A cysteine at the very end of the chain marks this binding site, where a short tail meets helices bearing aromatic and basic side chains. The target is an antitoxin Xre/MbcA/ParS-like toxin-binding domain-containing protein from Gammaproteobacteria, possibly one domain of it, and the binder is an antibody Fv.

Target sequence: MDIETWNKYVDCFRKEFDSCDFKDELINVCGGYDDVACAVFFHTRSNAIKWMNSKLPALENKIPRQEIDNGNIISVRKVILRMPC

Starting design: VH: EVQLVQSGAEVKKPGASVKVSCKASGYTPLFSIDHWVRQAPGQGLEWIGGINAETGIIKYRQKFQGRVTMTADTSTSTVYMELSSLRSEDTAVYYCARQEYDLFEGPYTVPLDVWGQGTLVTVSS VL: DVQVTQSPSSLSASVGDRVTITCRSSQSLVDDYGYKWLSWYLHKPGKAPQLLIYEASNRASGVPDRFSGSGSGTDFTLTISSLQPEDFATYYCMQGYEYPLTFGQGTKVEIK

All structures and outcomes here are computer predictions, not laboratory measurements. Each round is compared with the baseline, the best design so far. Numbering is sequential along each chain.

Round 1. What does heavy-chain Thr55→Asp + Glu105→Met do?

Prediction: A loss. Heavy-chain Thr55 rests against target Phe42, while Glu105 grazes target Pro57. The variant has no reliable modelled placement, so contacts cannot explain the result.

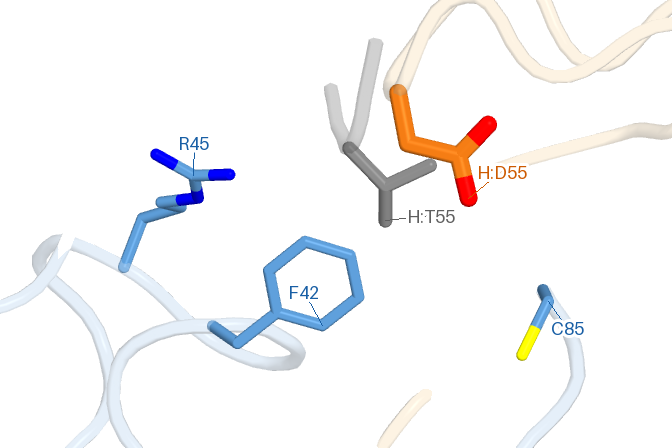
Heavy-chain Thr55→Asp near target Phe42, Arg45 and Cys85, with the old side chain gray, the new one orange and target residues blue. Dashes in these pictures mark polar contacts in a single prediction; the discussion ignores those that don't recur across predictions.

Round 2. How does heavy-chain Tyr101→Lys + Phe104→His fare?

Prediction: The pair brings a loss. Heavy-chain Tyr101 lies against target Pro84, and Phe104 against target Asn47, Lys50, Trp51 and Ser54. More polar replacements may suit these surfaces poorly, but their placement is uncertain.

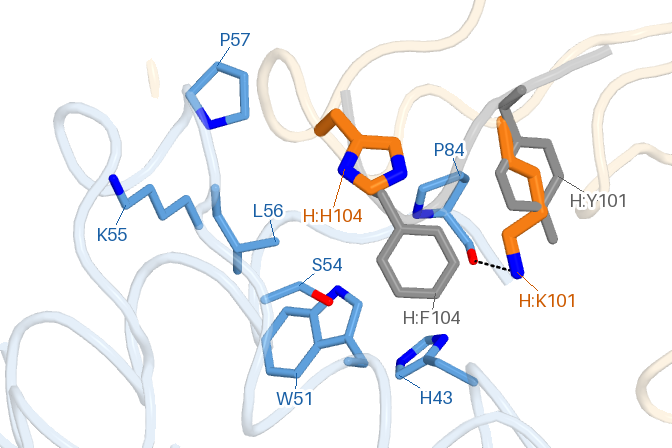
Heavy-chain Tyr101→Lys + Phe104→His with target Trp51, Ser54 and Pro84.

Round 3. What follows from heavy-chain Phe104→Leu alone?

Prediction: Another loss. Leucine stays hydrophobic, yet the complex cannot be modelled with confidence. The patch around target Trp51 may need the broad, nonpolar face of phenylalanine.

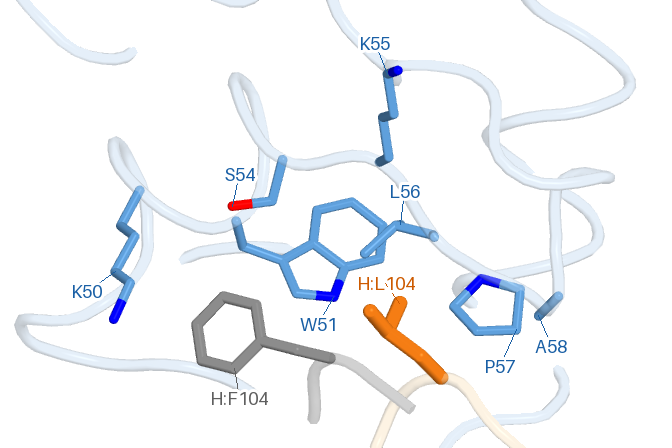
Heavy-chain Phe104→Leu, overlaid on the earlier design's pose, near target Lys50, Trp51 and Ser54.

Round 4. What comes of heavy-chain Thr55→Lys + Tyr108→Phe?

Prediction: A gain, and both mutations join the baseline. In CDR-H2, Lys55 keeps the contact with target Phe42, adds packing against His43, and hydrogen-bonds to His43 and the Pro84 backbone. In CDR-H3, Tyr108 only skims target Arg82, whereas Phe108 meets target Ala58, Val79, Arg82, Met83 and Pro84. Shedding the hydroxyl may let the ring settle closer, though either mutation could drive the gain.

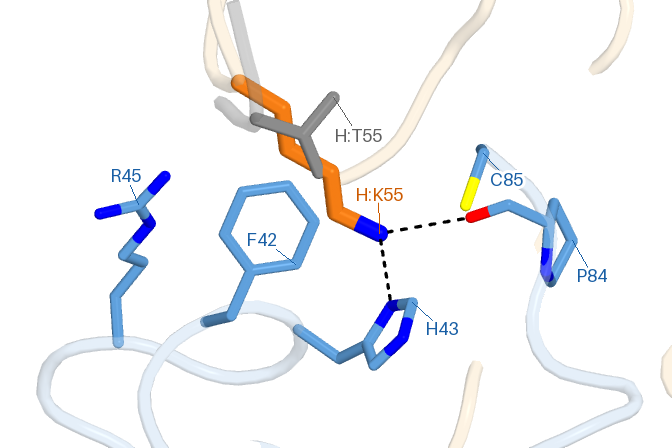
Heavy-chain Thr55→Lys with target Phe42, His43 and Pro84.

Round 5. How does heavy-chain Leu103→Ile + light-chain Tyr35→Asp compare?

Prediction: The gain is large, and both are carried forward. Heavy-chain residue 103 keeps its backbone hydrogen bond to target Trp51, while its packing shifts from target His43 and Met83 to Thr44, Asn47 and Trp51. Light-chain residue 35, in CDR-L1, trades faint contact with target Pro57 and Ala58 for a salt bridge to Arg82. Some packing elsewhere disappears. Charge pairing and a better-fitting branch are both plausible causes.

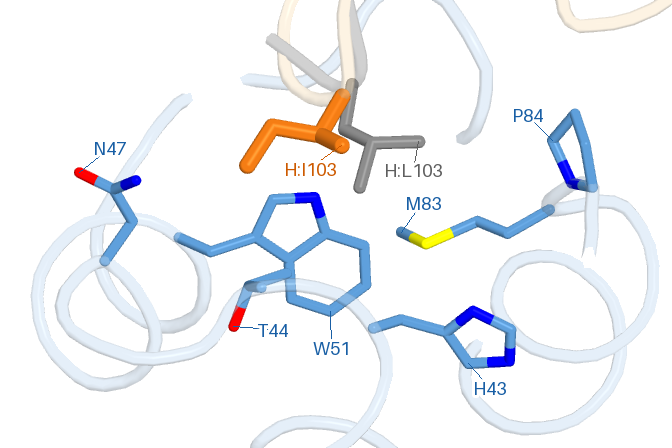
Heavy-chain Leu103→Ile with target Thr44, Asn47 and Trp51.

Round 6. What is the effect of heavy-chain Ile57→Val?

Prediction: Essentially no change, so Ile57 stays. The shorter valine keeps target Cys85 but lets go of Phe42. New contacts may compensate: heavy-chain Glu54 makes a backbone hydrogen bond to target Arg45, and heavy-chain Lys55 reaches target Cys85.

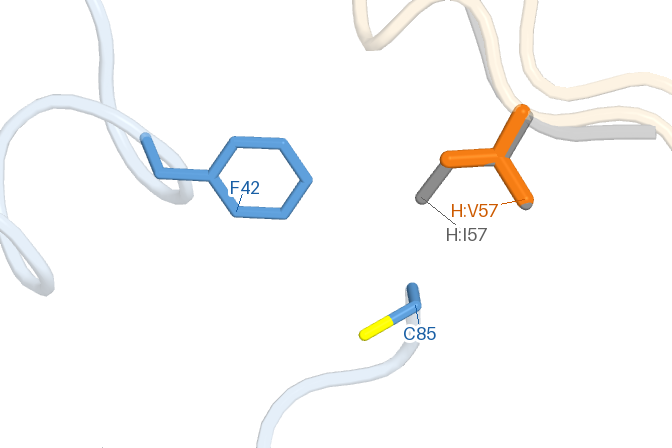
Heavy-chain Ile57→Val beside target Phe42 and Cys85.

Round 7. What happens with heavy-chain Tyr101→Ser + Phe104→Leu?

Prediction: A large loss results. The rings that cover target Pro84 and the Trp51 patch are gone, and no dependable arrangement emerges. Lost aromatic packing is a reasonable inference, consistent with rounds 2 and 3.

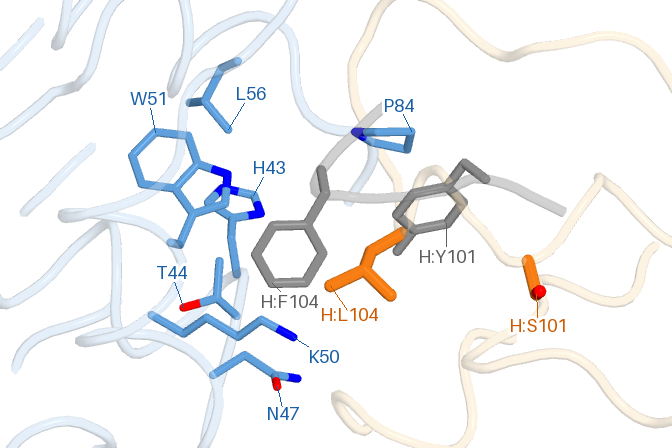
Heavy-chain Tyr101→Ser + Phe104→Leu, overlaid on the earlier design's pose, with target Lys50, Trp51 and Pro84.

Round 8. How does heavy-chain Phe108→Thr + light-chain Tyr33→Asp fare?

Prediction: It suffers a large loss. Heavy-chain Phe108 covers target Arg82, Met83 and Pro84, whereas threonine finds no lasting contact. Light-chain residue 33 gives up its packing on target Lys78 and a hydrogen bond to that residue's backbone, but stays against Arg82 and adds a salt bridge there. This round alone cannot apportion the loss.

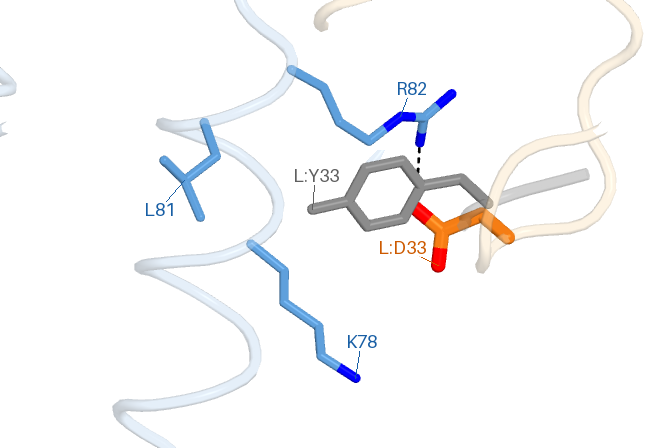
Light-chain Tyr33→Asp with target Lys78, Leu81 and Arg82.

Round 9. What does heavy-chain Asn52→Val do?

Prediction: It causes a loss. This CDR-H2 asparagine hydrogen-bonds to the backbone of target Cys85. Valine has no polar group to offer and only brushes that residue, which may explain the result, even though heavy-chain Glu54 gains a backbone hydrogen bond to target Arg45.

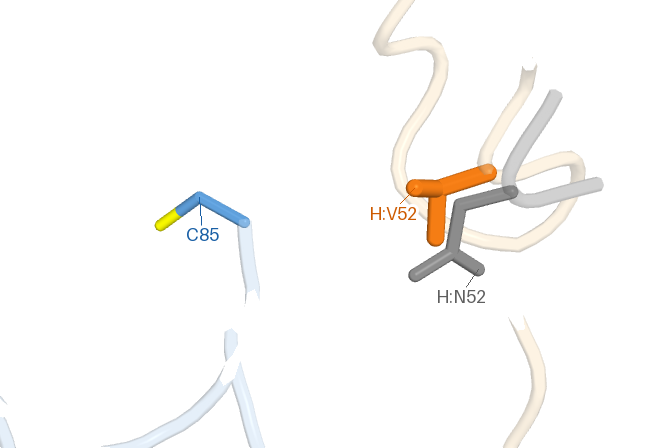
Heavy-chain Asn52→Val beside target Cys85.

Round 10. What follows from heavy-chain Pro111→Val?

Prediction: A gain, and Val111 enters the baseline. Neither side chain touches the target consistently, and heavy-chain Phe104 loses contact with target Asn47, so the contacts offer no explanation. Replacing the rigid proline might let CDR-H3 sit differently.

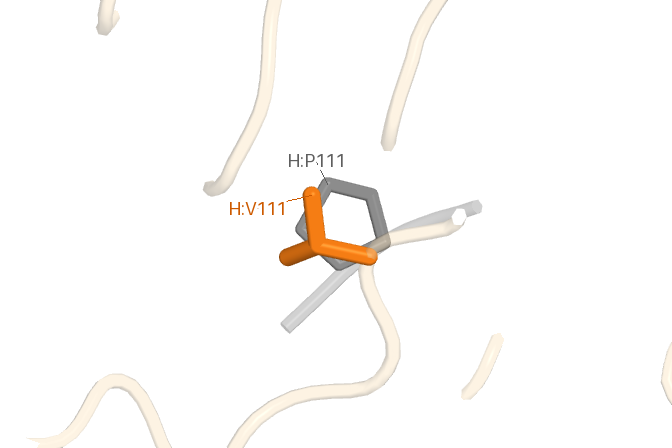
Heavy-chain Pro111→Val, with no target residue near enough to draw.

Round 11. How does heavy-chain Ile33→Trp + Glu54→Trp compare?

Prediction: The loss is large. In CDR-H1, Ile33 scarcely reaches target Pro84 and Cys85, while Trp33 packs against that cysteine. Heavy-chain residue 54 forfeits its backbone hydrogen bond to target Arg45 and now just grazes it. Added bulk, or removal of an acid near the arginine, could be responsible.

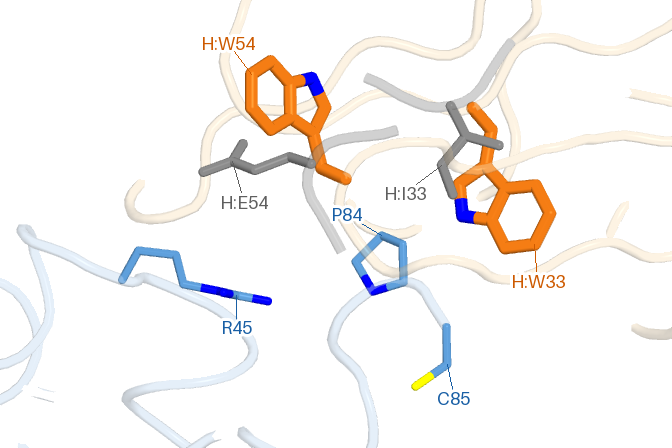
Heavy-chain Ile33→Trp + Glu54→Trp with target Arg45, Pro84 and Cys85.

Round 12. What comes of light-chain Tyr33→Asp alone?

Prediction: Little changes, and the baseline keeps Tyr33. Both side chains lie against target Arg82, and aspartate's added salt bridge brings no clear benefit. This points to heavy-chain Phe108→Thr as the main cost in round 8, although the baseline has since changed.

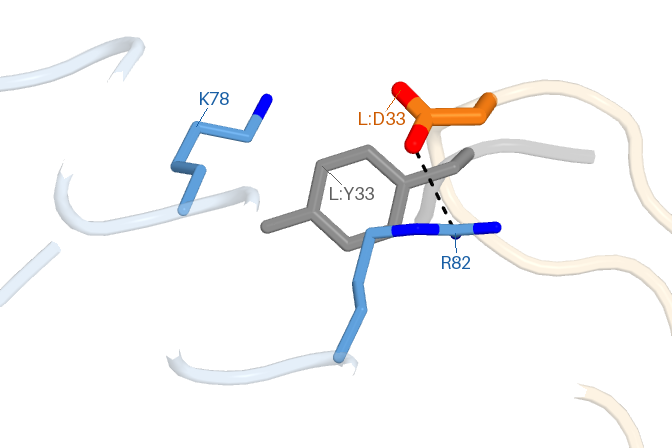
Light-chain Tyr33→Asp near target Lys78 and Arg82.

Round 13. What is the effect of heavy-chain Tyr101→Met + Phe108→Leu?

Prediction: A large loss. Heavy-chain Met101 still meets target Pro84, but Leu108 holds only target Arg82, releasing Met83 and Pro84. Heavy-chain Ile57 and Ile103 also lose target Phe42 and Asn47, respectively. Flexible hydrophobic side chains seem unable to stand in for this pair of rings.

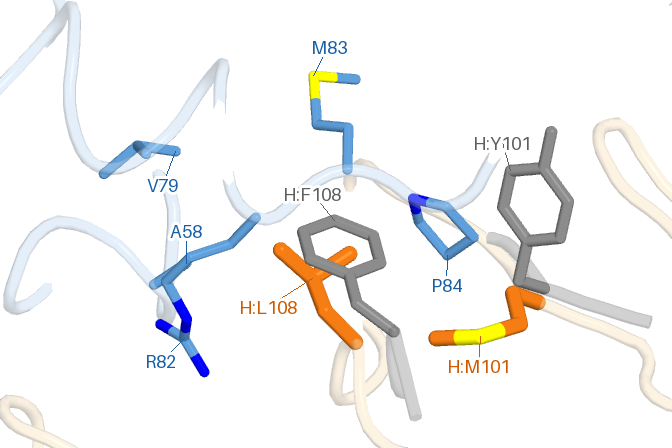
Heavy-chain Tyr101→Met + Phe108→Leu with target Arg82, Met83 and Pro84.

Round 14. What happens with heavy-chain Val111→Ile + light-chain Tyr33→Phe?

Prediction: The result is about level, and neither is kept. Heavy-chain residue 111 still makes no stable target contact. Light-chain Phe33 retains target Arg82 and adds Lys78, suggesting that the tyrosine hydroxyl is dispensable.

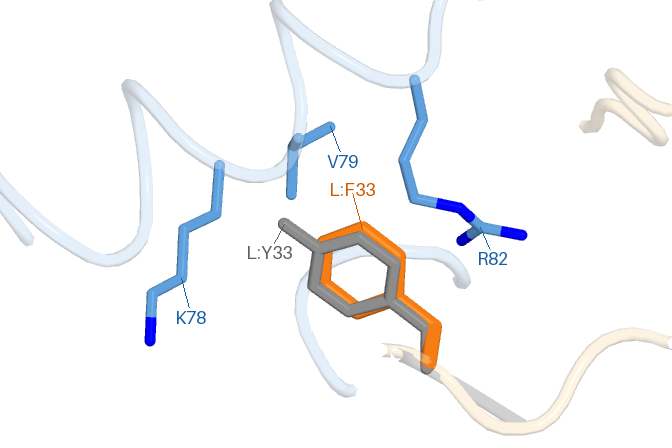
Light-chain Tyr33→Phe with target Lys78, Val79 and Arg82.

Round 15. How does heavy-chain Tyr101→Arg + light-chain Asp35→Glu fare?

Prediction: Together they give a large loss. The original residues provide packing on target Pro84 and a salt bridge to target Arg82, and the variant cannot be placed reliably. Arginine may suit the proline poorly, or the longer glutamate may misalign the charge pair.

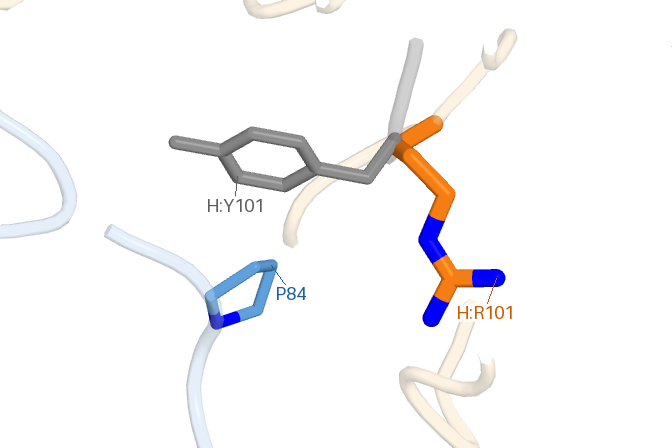
Heavy-chain Tyr101→Arg beside target Pro84.

Round 16. What does heavy-chain Asn52→Trp do?

Prediction: A loss follows. Heavy-chain Asn52 nestles against target Cys85 in this baseline, whereas tryptophan merely skims target Pro84. Taken with the valine result, this suggests that the target's tail prefers a compact, polar neighbor here.

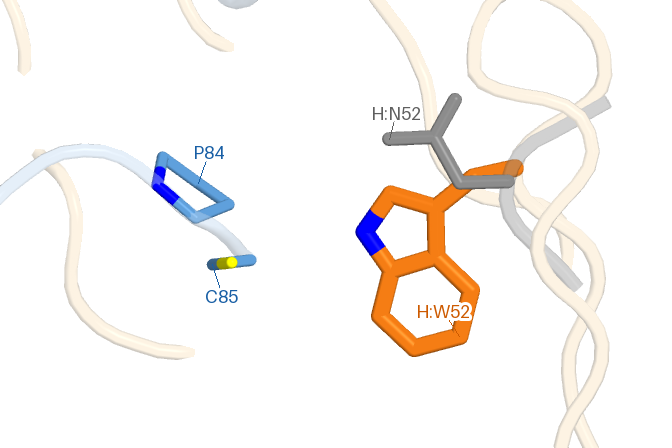
Heavy-chain Asn52→Trp near target Pro84 and Cys85.

The best design overall comes from round 10 and shows a large predicted gain over the start, with a confidently modelled interface. It carries heavy-chain Thr55→Lys + Leu103→Ile + Tyr108→Phe + Pro111→Val and light-chain Tyr35→Asp.

Final design: VH: EVQLVQSGAEVKKPGASVKVSCKASGYTPLFSIDHWVRQAPGQGLEWIGGINAEKGIIKYRQKFQGRVTMTADTSTSTVYMELSSLRSEDTAVYYCARQEYDIFEGPFTVVLDVWGQGTLVTVSS VL: DVQVTQSPSSLSASVGDRVTITCRSSQSLVDDYGDKWLSWYLHKPGKAPQLLIYEASNRASGVPDRFSGSGSGTDFTLTISSLQPEDFATYYCMQGYEYPLTFGQGTKVEIK

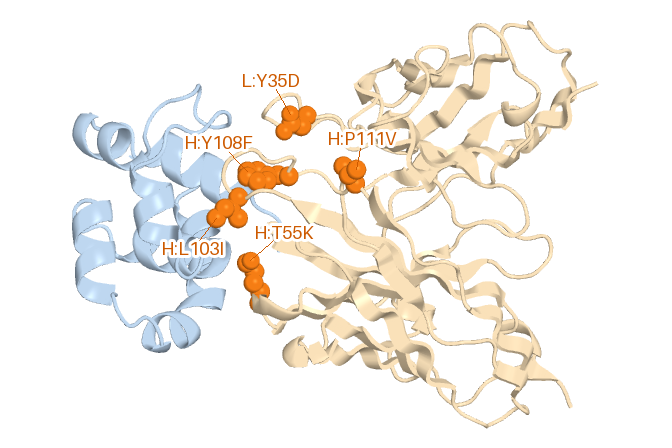
The final complex, with the target pale blue, the binder pale orange and side chains that differ from the start as orange spheres.

For this target, the predictions favor an aromatic, hydrophobic CDR-H3. Heavy-chain Tyr101 and Phe108 cover the target's Arg82 to Pro84 stretch, while heavy-chain Ile103 and Phe104 lie against target Trp51. Away from direct contact, valine is preferred to proline at heavy-chain 111.

Around that core, they favor compact, polar heavy-chain Asn52 beside target Cys85, long heavy-chain Lys55 across target Phe42 and His43, and heavy-chain Glu54 by target Arg45. Acidic light-chain Asp35 pairs with target Arg82. Apart from heavy-chain 52, 104 and 111, these preferences rest on paired mutations. Heavy-chain 57 tolerates valine, and light-chain 33 accepts aspartate or phenylalanine.

The changes to avoid, on these predictions, are aliphatic or more polar replacements for the CDR-H3 rings, hydrophobic residues at heavy-chain 52, and tryptophans at heavy-chain 33 and 54 together.